Nanobody mutations against a toprim domain-containing protein from Bacilli

Target sequence: LSVKRHLHFCSICGNITEEDPCEICRNLSRDGSVILVVEEPKDVMAMEKMREYHGLYHVLHGVLSPMEGTGPEDINISSLLQRLHDAEVKEVIIPTNATT

Starting nanobody, numbered sequentially along the chain: QVQLVESGGGSVQAGGSLRLSCAASGVTVGKYPMGWFRQAPGKQREFVAAIHSYRDYAYYADSVKGRFTITRDNAKNTMYLQMDSLKPEDTAVYYCNANIRRSDSPLESYWGQGTQVTVSS

Every structure and outcome here is a model's prediction, and none is an experimental measurement.

Variant 1. Y59E changes a CDR2 tyrosine that lies against target P21 and R26 and hydrogen-bonds to the R26 backbone. Computed binding falls steeply relative to the parent, the best design so far, and the model cannot place the variant reliably. Glutamate might seem a good partner for arginine, but its charge probably cannot replace the ring's broad contact surface.

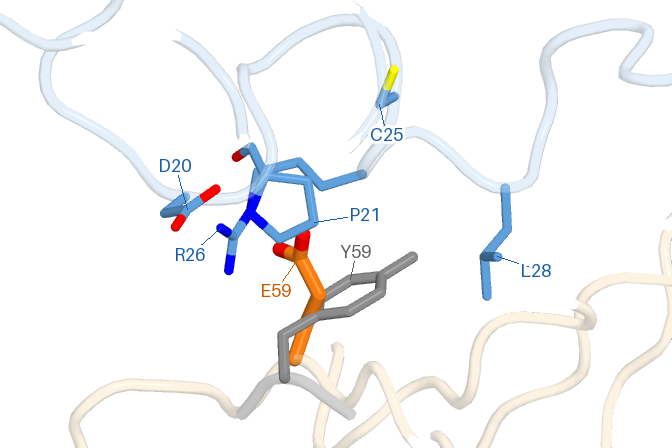
Y59E laid onto the parent's pose near target P21 and R26, with the old side chain gray, the new one orange and target residues blue. Dashes in these pictures mark polar contacts in a single prediction; the discussion ignores those that don't recur across predictions.

Variant 2. G30N/L107I alters a CDR1 glycine that grazes target D86 and a CDR3 leucine that rests on target D31. Computed binding goes down, and no dependable pose emerges. Lost glycine flexibility or the different branching of isoleucine could be responsible, but the pair cannot be separated.

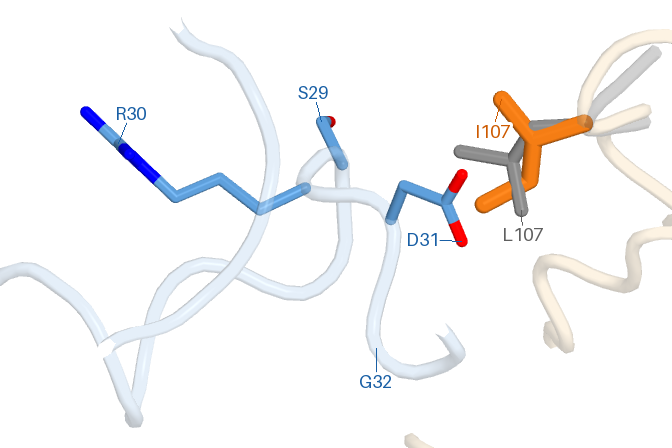
L107I beside target S29, R30 and D31.

Variant 3. G30H/K31R changes the same glycine and the next lysine, which touches target A87, hydrogen-bonds to the H85 backbone and pairs its own backbone with that of E88. Computed binding goes up, and this becomes the parent. H30 only brushes D86. R31 keeps the lysine's contacts and adds packing on D86 and E88, hydrogen bonds to the D86 and A87 backbones, and a salt bridge with E88. Arginine's forked tip suits such a cluster of oxygens, although neither mutation can be credited alone.

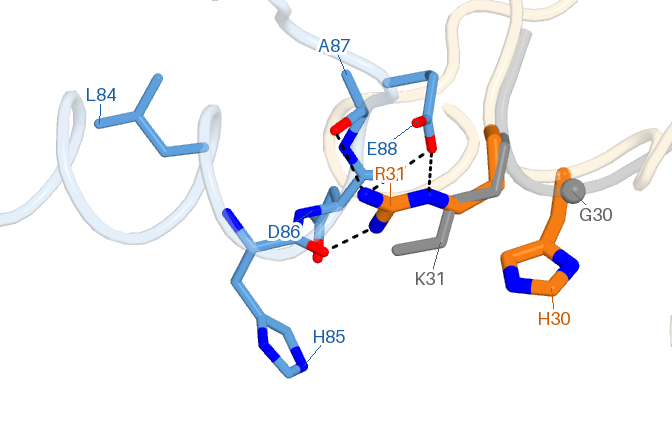
G30H/K31R alongside target H85, D86, A87 and E88.

Variant 4. P33G removes a CDR1 proline that just reaches target L28. Computed binding holds steady, so the parent stays. The glycine is equally marginal, while binder N99 gains packing on L28 and binder R101 on target D31. The proline ring appears dispensable.

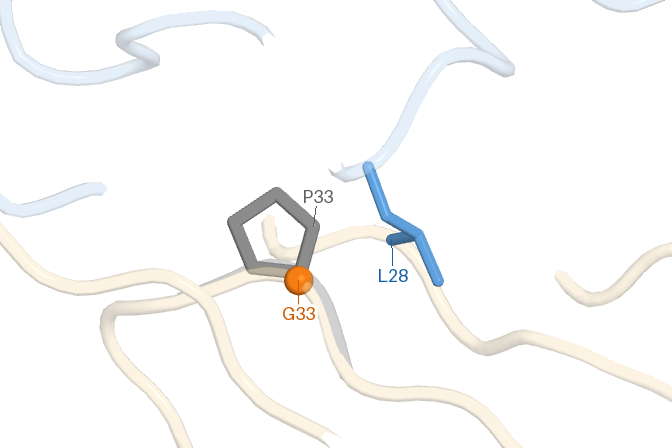
P33G next to target L28.

Variant 5. R101Y replaces the CDR3 arginine that forms a salt bridge with target D31 and a hydrogen bond with target S33. The result is a large drop in computed binding, with no trustworthy pose. Tyrosine can donate a hydrogen bond, but it probably lacks what this acidic patch needs, a positive charge.

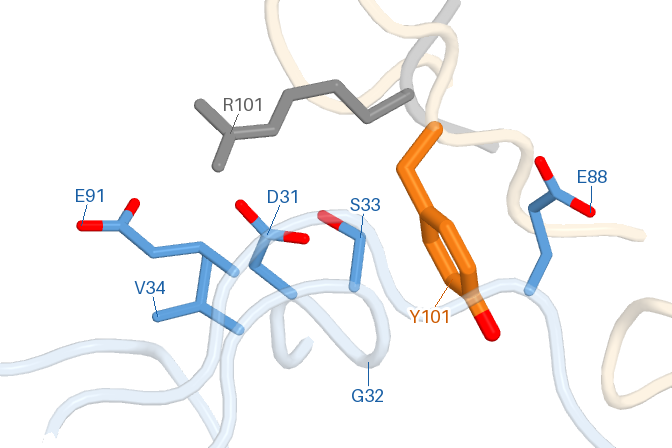
R101Y near target D31, S33 and E88.

Variant 6. R31T shortens the binder arginine that runs along target H85 to E88, bonding to the backbone and pairing with the E88 carboxylate. Down goes computed binding, and the docking becomes uncertain. Threonine is presumably too short to span this stretch, and it brings no charge to the acidic surroundings.

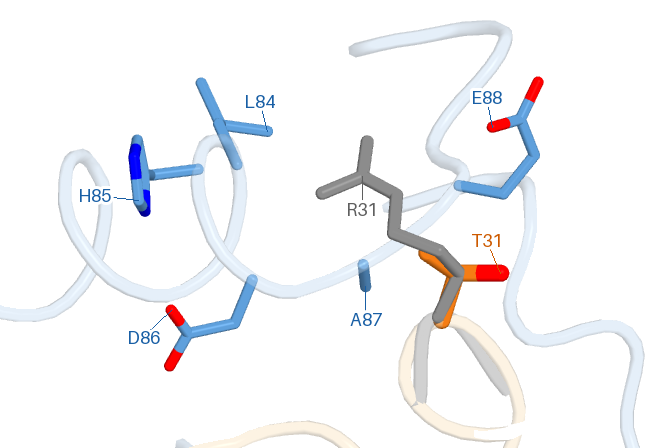
R31T facing target H85, D86, A87 and E88.

Variant 7. H52I/N97Y changes a CDR2 histidine that leans on target I12 and a CDR3 asparagine at the fringe of target L28. Computed binding goes down sharply, leaving no reliable contacts to inspect. Isoleucine may fit less well than the flat histidine ring, or tyrosine may crowd L28, and either mutation could account for the loss.

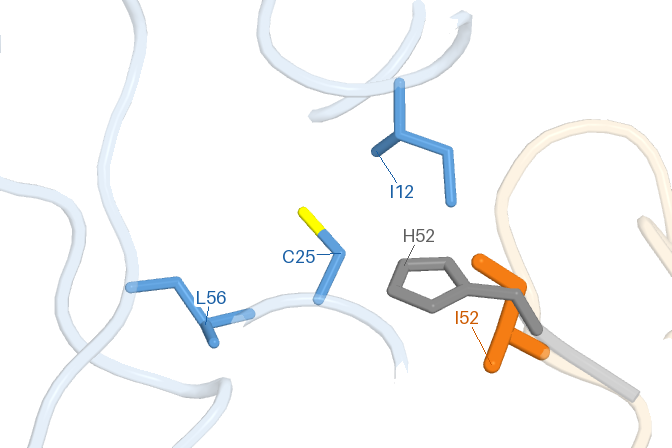
H52I with target I12, C25 and L56.

Variant 8. R101E reverses the charge of the binder residue that engages target D31 and S33. Computed binding plunges, and the model settles on no clear pose. A glutamate here would face the D31 carboxylate, so repulsion likely adds to the loss of the salt bridge.

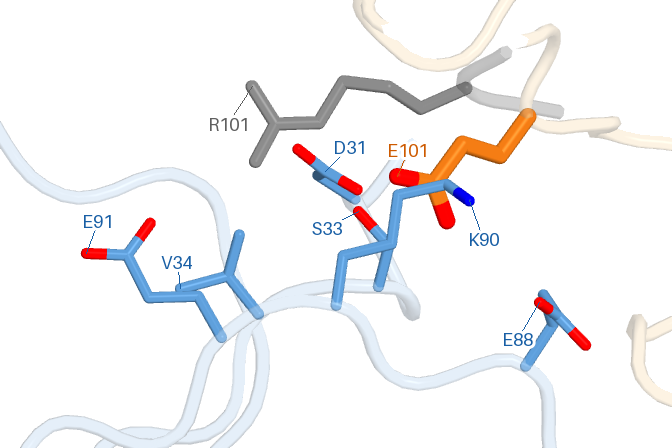
R101E laid onto the parent's pose near target D31, S33 and E88.

Variant 9. Y57D replaces a CDR2 tyrosine that covers target S11, D20 and P21 and hydrogen-bonds to both the side chain and backbone of D20. Computed binding is far lower, and the placement is unreliable. Aspartate gives up the ring and its hydroxyl while putting negative charge near D20, all of which probably hurts.

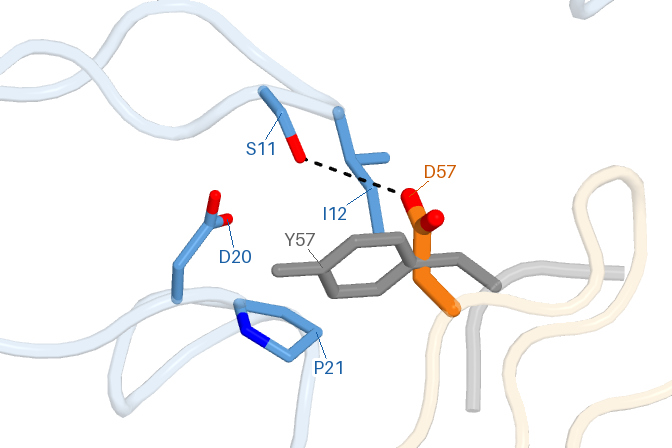
Y57D beside target S11, I12, D20 and P21.

Variant 10. R102L changes a CDR3 arginine that makes only glancing contact with target K90. Computed binding rises, and the mutation is carried forward. L102 has no consistent contact with the target, so new packing does not explain the gain. Removing a positive charge near K90 may relieve repulsion.

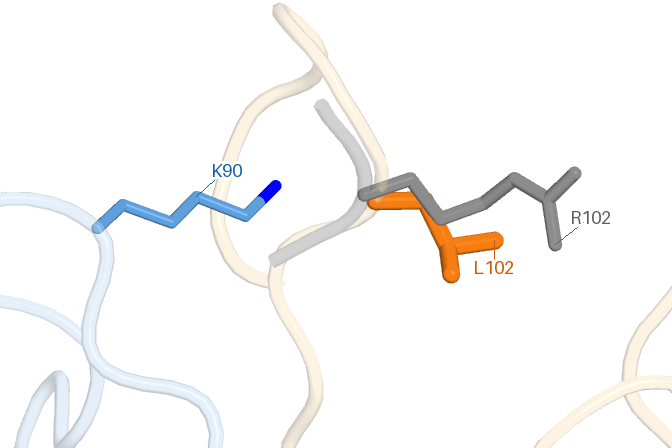
R102L near target K90.

Variant 11. S103A takes the hydroxyl off a CDR3 serine that also skims target K90. There is no real change in computed binding, and the parent is kept. Alanine touches K90 just as lightly, suggesting that the hydroxyl contributes little.

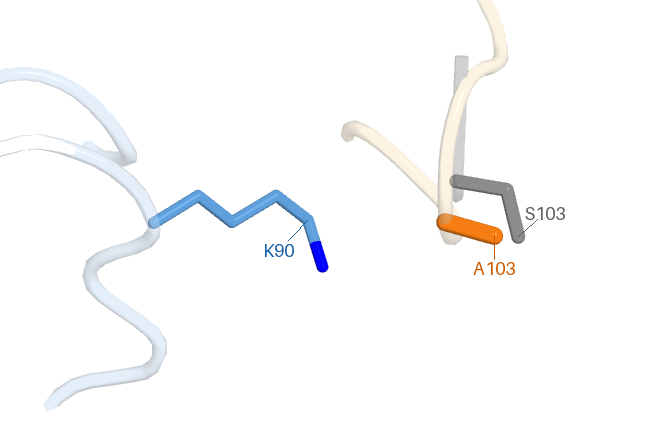
S103A near target K90.

Variant 12. R101L/S103D replaces both the arginine paired with target D31 and the serine near target K90. Computed binding drops a long way, and no convincing pose remains. The aspartate's effect is not isolated, but the earlier substitutions at binder position 101 make the missing arginine the likelier cause.

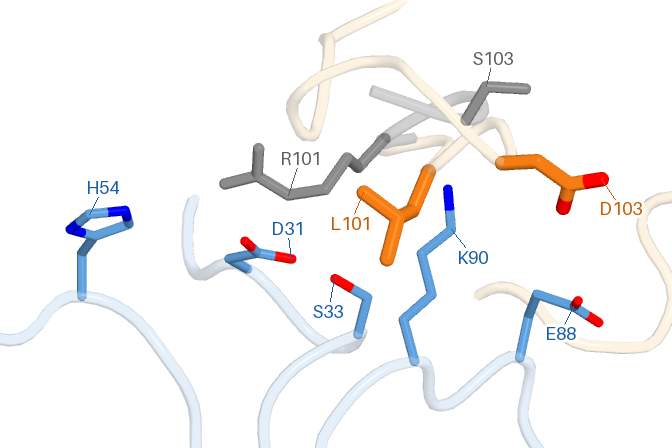
R101L/S103D laid onto the parent's pose near target D31, S33 and K90.

Variant 13. G35L adds a side chain at a CDR1 glycine that is scarcely in contact with target L28. A steep fall in computed binding follows, without a credible pose. Binder F37, A50 and N99 already gather around L28 in the starting design, so the glycine may be providing room that leucine would fill. A residue with little contact can still be hard to replace.

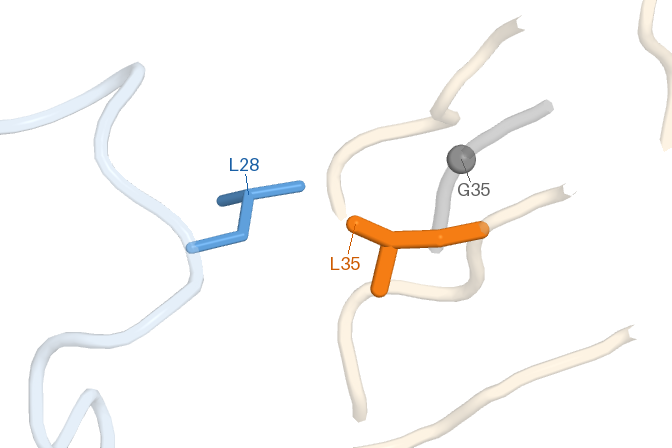
G35L next to target L28.

Variant 14. Y59D revisits the binder tyrosine that sits on target P21 and R26 and bonds to the R26 backbone. Computed binding goes down heavily. D59 still touches both residues and even forms a salt bridge with R26, but the backbone hydrogen bond is gone. Binder Y57 loses its hold on D20 and P21 and gains contact with I12, while binder P33 and H52 pick up target L28 and R26, respectively. The ring at 59 seems to keep this patch seated in a way that neither acid can.

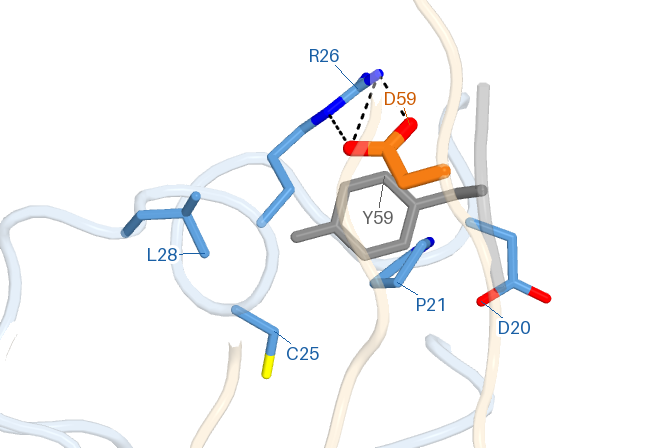
Y59D with target D20, P21 and R26.

Variant 15. Y32F removes the hydroxyl from a CDR1 tyrosine lying against target E88. Computed binding stays about level, and the parent retains Y32. Phenylalanine makes the same contact, which suggests that the ring does the work.

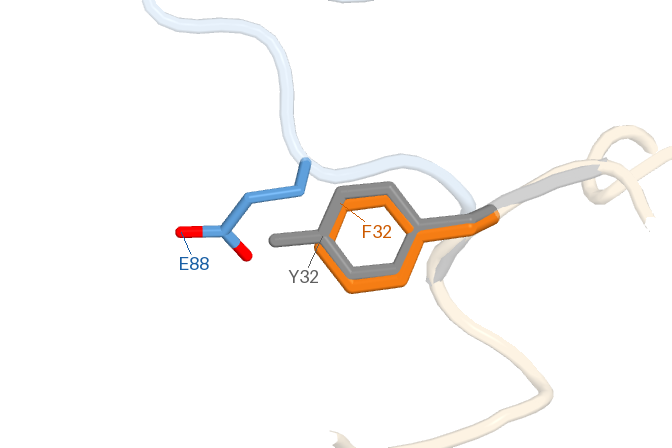
Y32F against target E88.

Variant 16. S53P changes a CDR2 serine that touches target A87. Up goes computed binding, making this the new parent. P53 also rests on A87, so the contacts offer no clear explanation. Proline may stiffen the loop in a useful shape, or its nonpolar ring may better suit the alanine's methyl group.

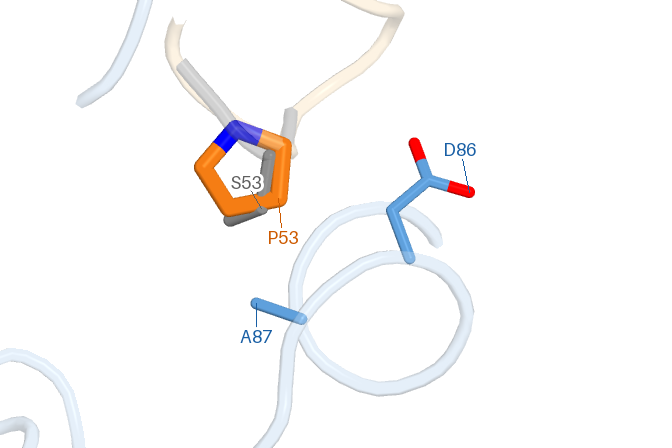
S53P beside target D86 and A87.

Variant 17. Y54W/S103K enlarges a CDR2 tyrosine set against target I12, Q82 and R83, and puts a lysine in place of the serine near target K90. Computed binding declines. W54 keeps the old contacts and reaches target S79, but binder R55 loses its packing on Q82 and its backbone hydrogen bond to D86. K103 remains at the edge of K90. The larger ring may displace its neighbor, or the lysines may repel each other, and this variant cannot distinguish the two.

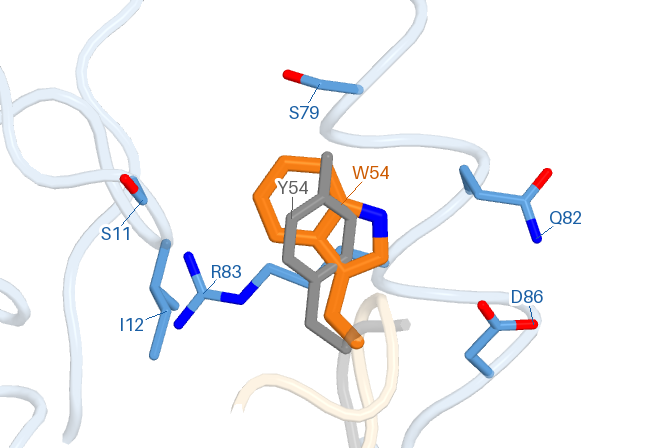
Y54W among target I12, S79, Q82 and R83.

Variant 18. S103G removes the side chain of the binder serine bordering target K90. Computed binding is essentially unchanged, so serine stays. Glycine keeps the same faint contact, which, together with the alanine result, implies that this position needs little from its side chain.

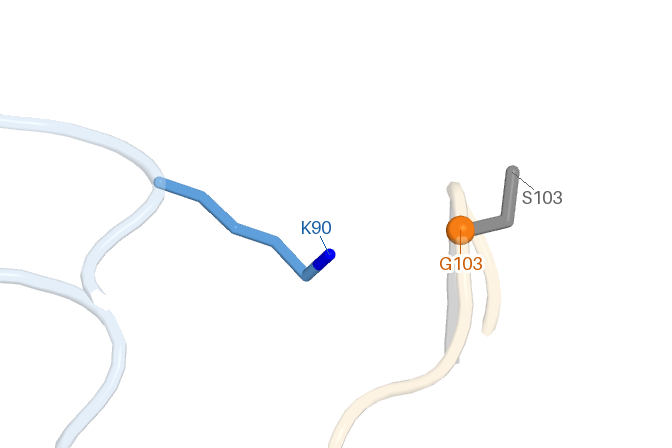
S103G near target K90.

Variant 19. R31K restores the original lysine where the parent's arginine packs on target A87 and E88, bonds to the H85, A87 and E88 backbones, and forms a salt bridge with E88. Computed binding hardly moves, and R31 is retained. Lysine keeps the packing and the H85 and E88 backbone bonds but loses the salt bridge and the A87 bond. Those extras therefore seem unnecessary, and H30 may have contributed to the gain in variant 3, though it is never tested alone.

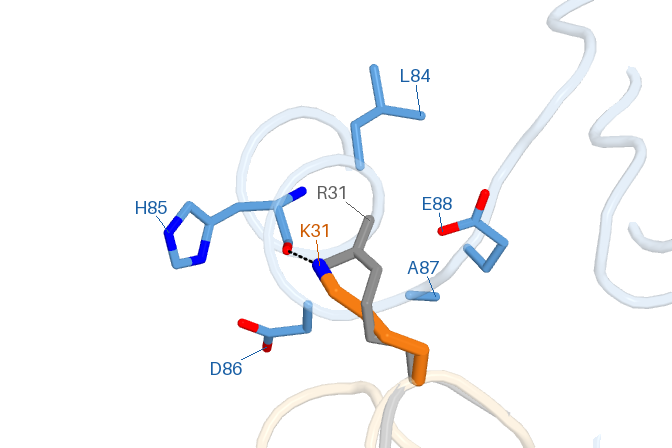
R31K alongside target H85, A87 and E88.

The best design overall is variant 16, which carries G30H/K31R/S53P/R102L. Its computed binding is far above that of the starting nanobody, and its interface is predicted with confidence.

Final sequence: QVQLVESGGGSVQAGGSLRLSCAASGVTVHRYPMGWFRQAPGKQREFVAAIHPYRDYAYYADSVKGRFTITRDNAKNTMYLQMDSLKPEDTAVYYCNANIRLSDSPLESYWGQGTQVTVSS

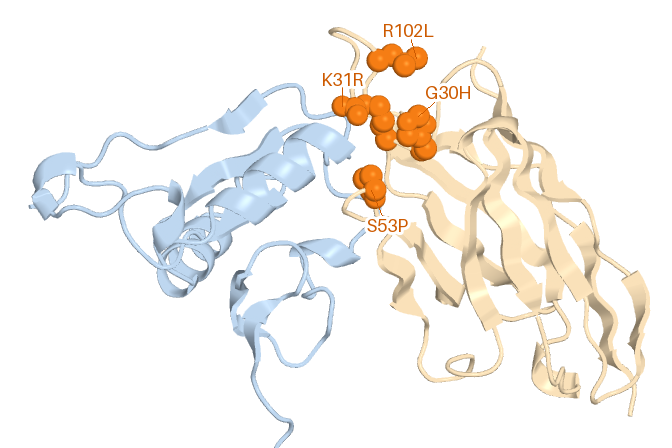
The final complex, with the target pale blue, the binder pale orange and side chains that differ from the start as orange spheres.

For this target, the predictions favor tyrosines at binder positions 57 and 59, covering the target's D20, P21 and R26 and supplying hydrogen bonds. They favor arginine at 101, paired with target D31, and a long, positive side chain at 31, either arginine or lysine, along target H85 to E88. Target L28 is held by binder F37, A50 and N99, with glycine at 35 apparently leaving it space. Binder H52, Y54 and R55 cover target I12, Q82 and R83, although their individual importance is untested.

Around these anchors, the model prefers proline at 53 against target A87 and leucine over arginine at 102 near target K90. It accepts either tyrosine or phenylalanine at 32, glycine at 33, and serine, alanine or glycine at 103. The changes it argues against are acids at 57 or 59, loss of the positive charge at 101, threonine at 31 and bulk at 35. An added salt bridge or contact does not by itself mean better predicted binding, particularly when a neighboring residue loses its grip.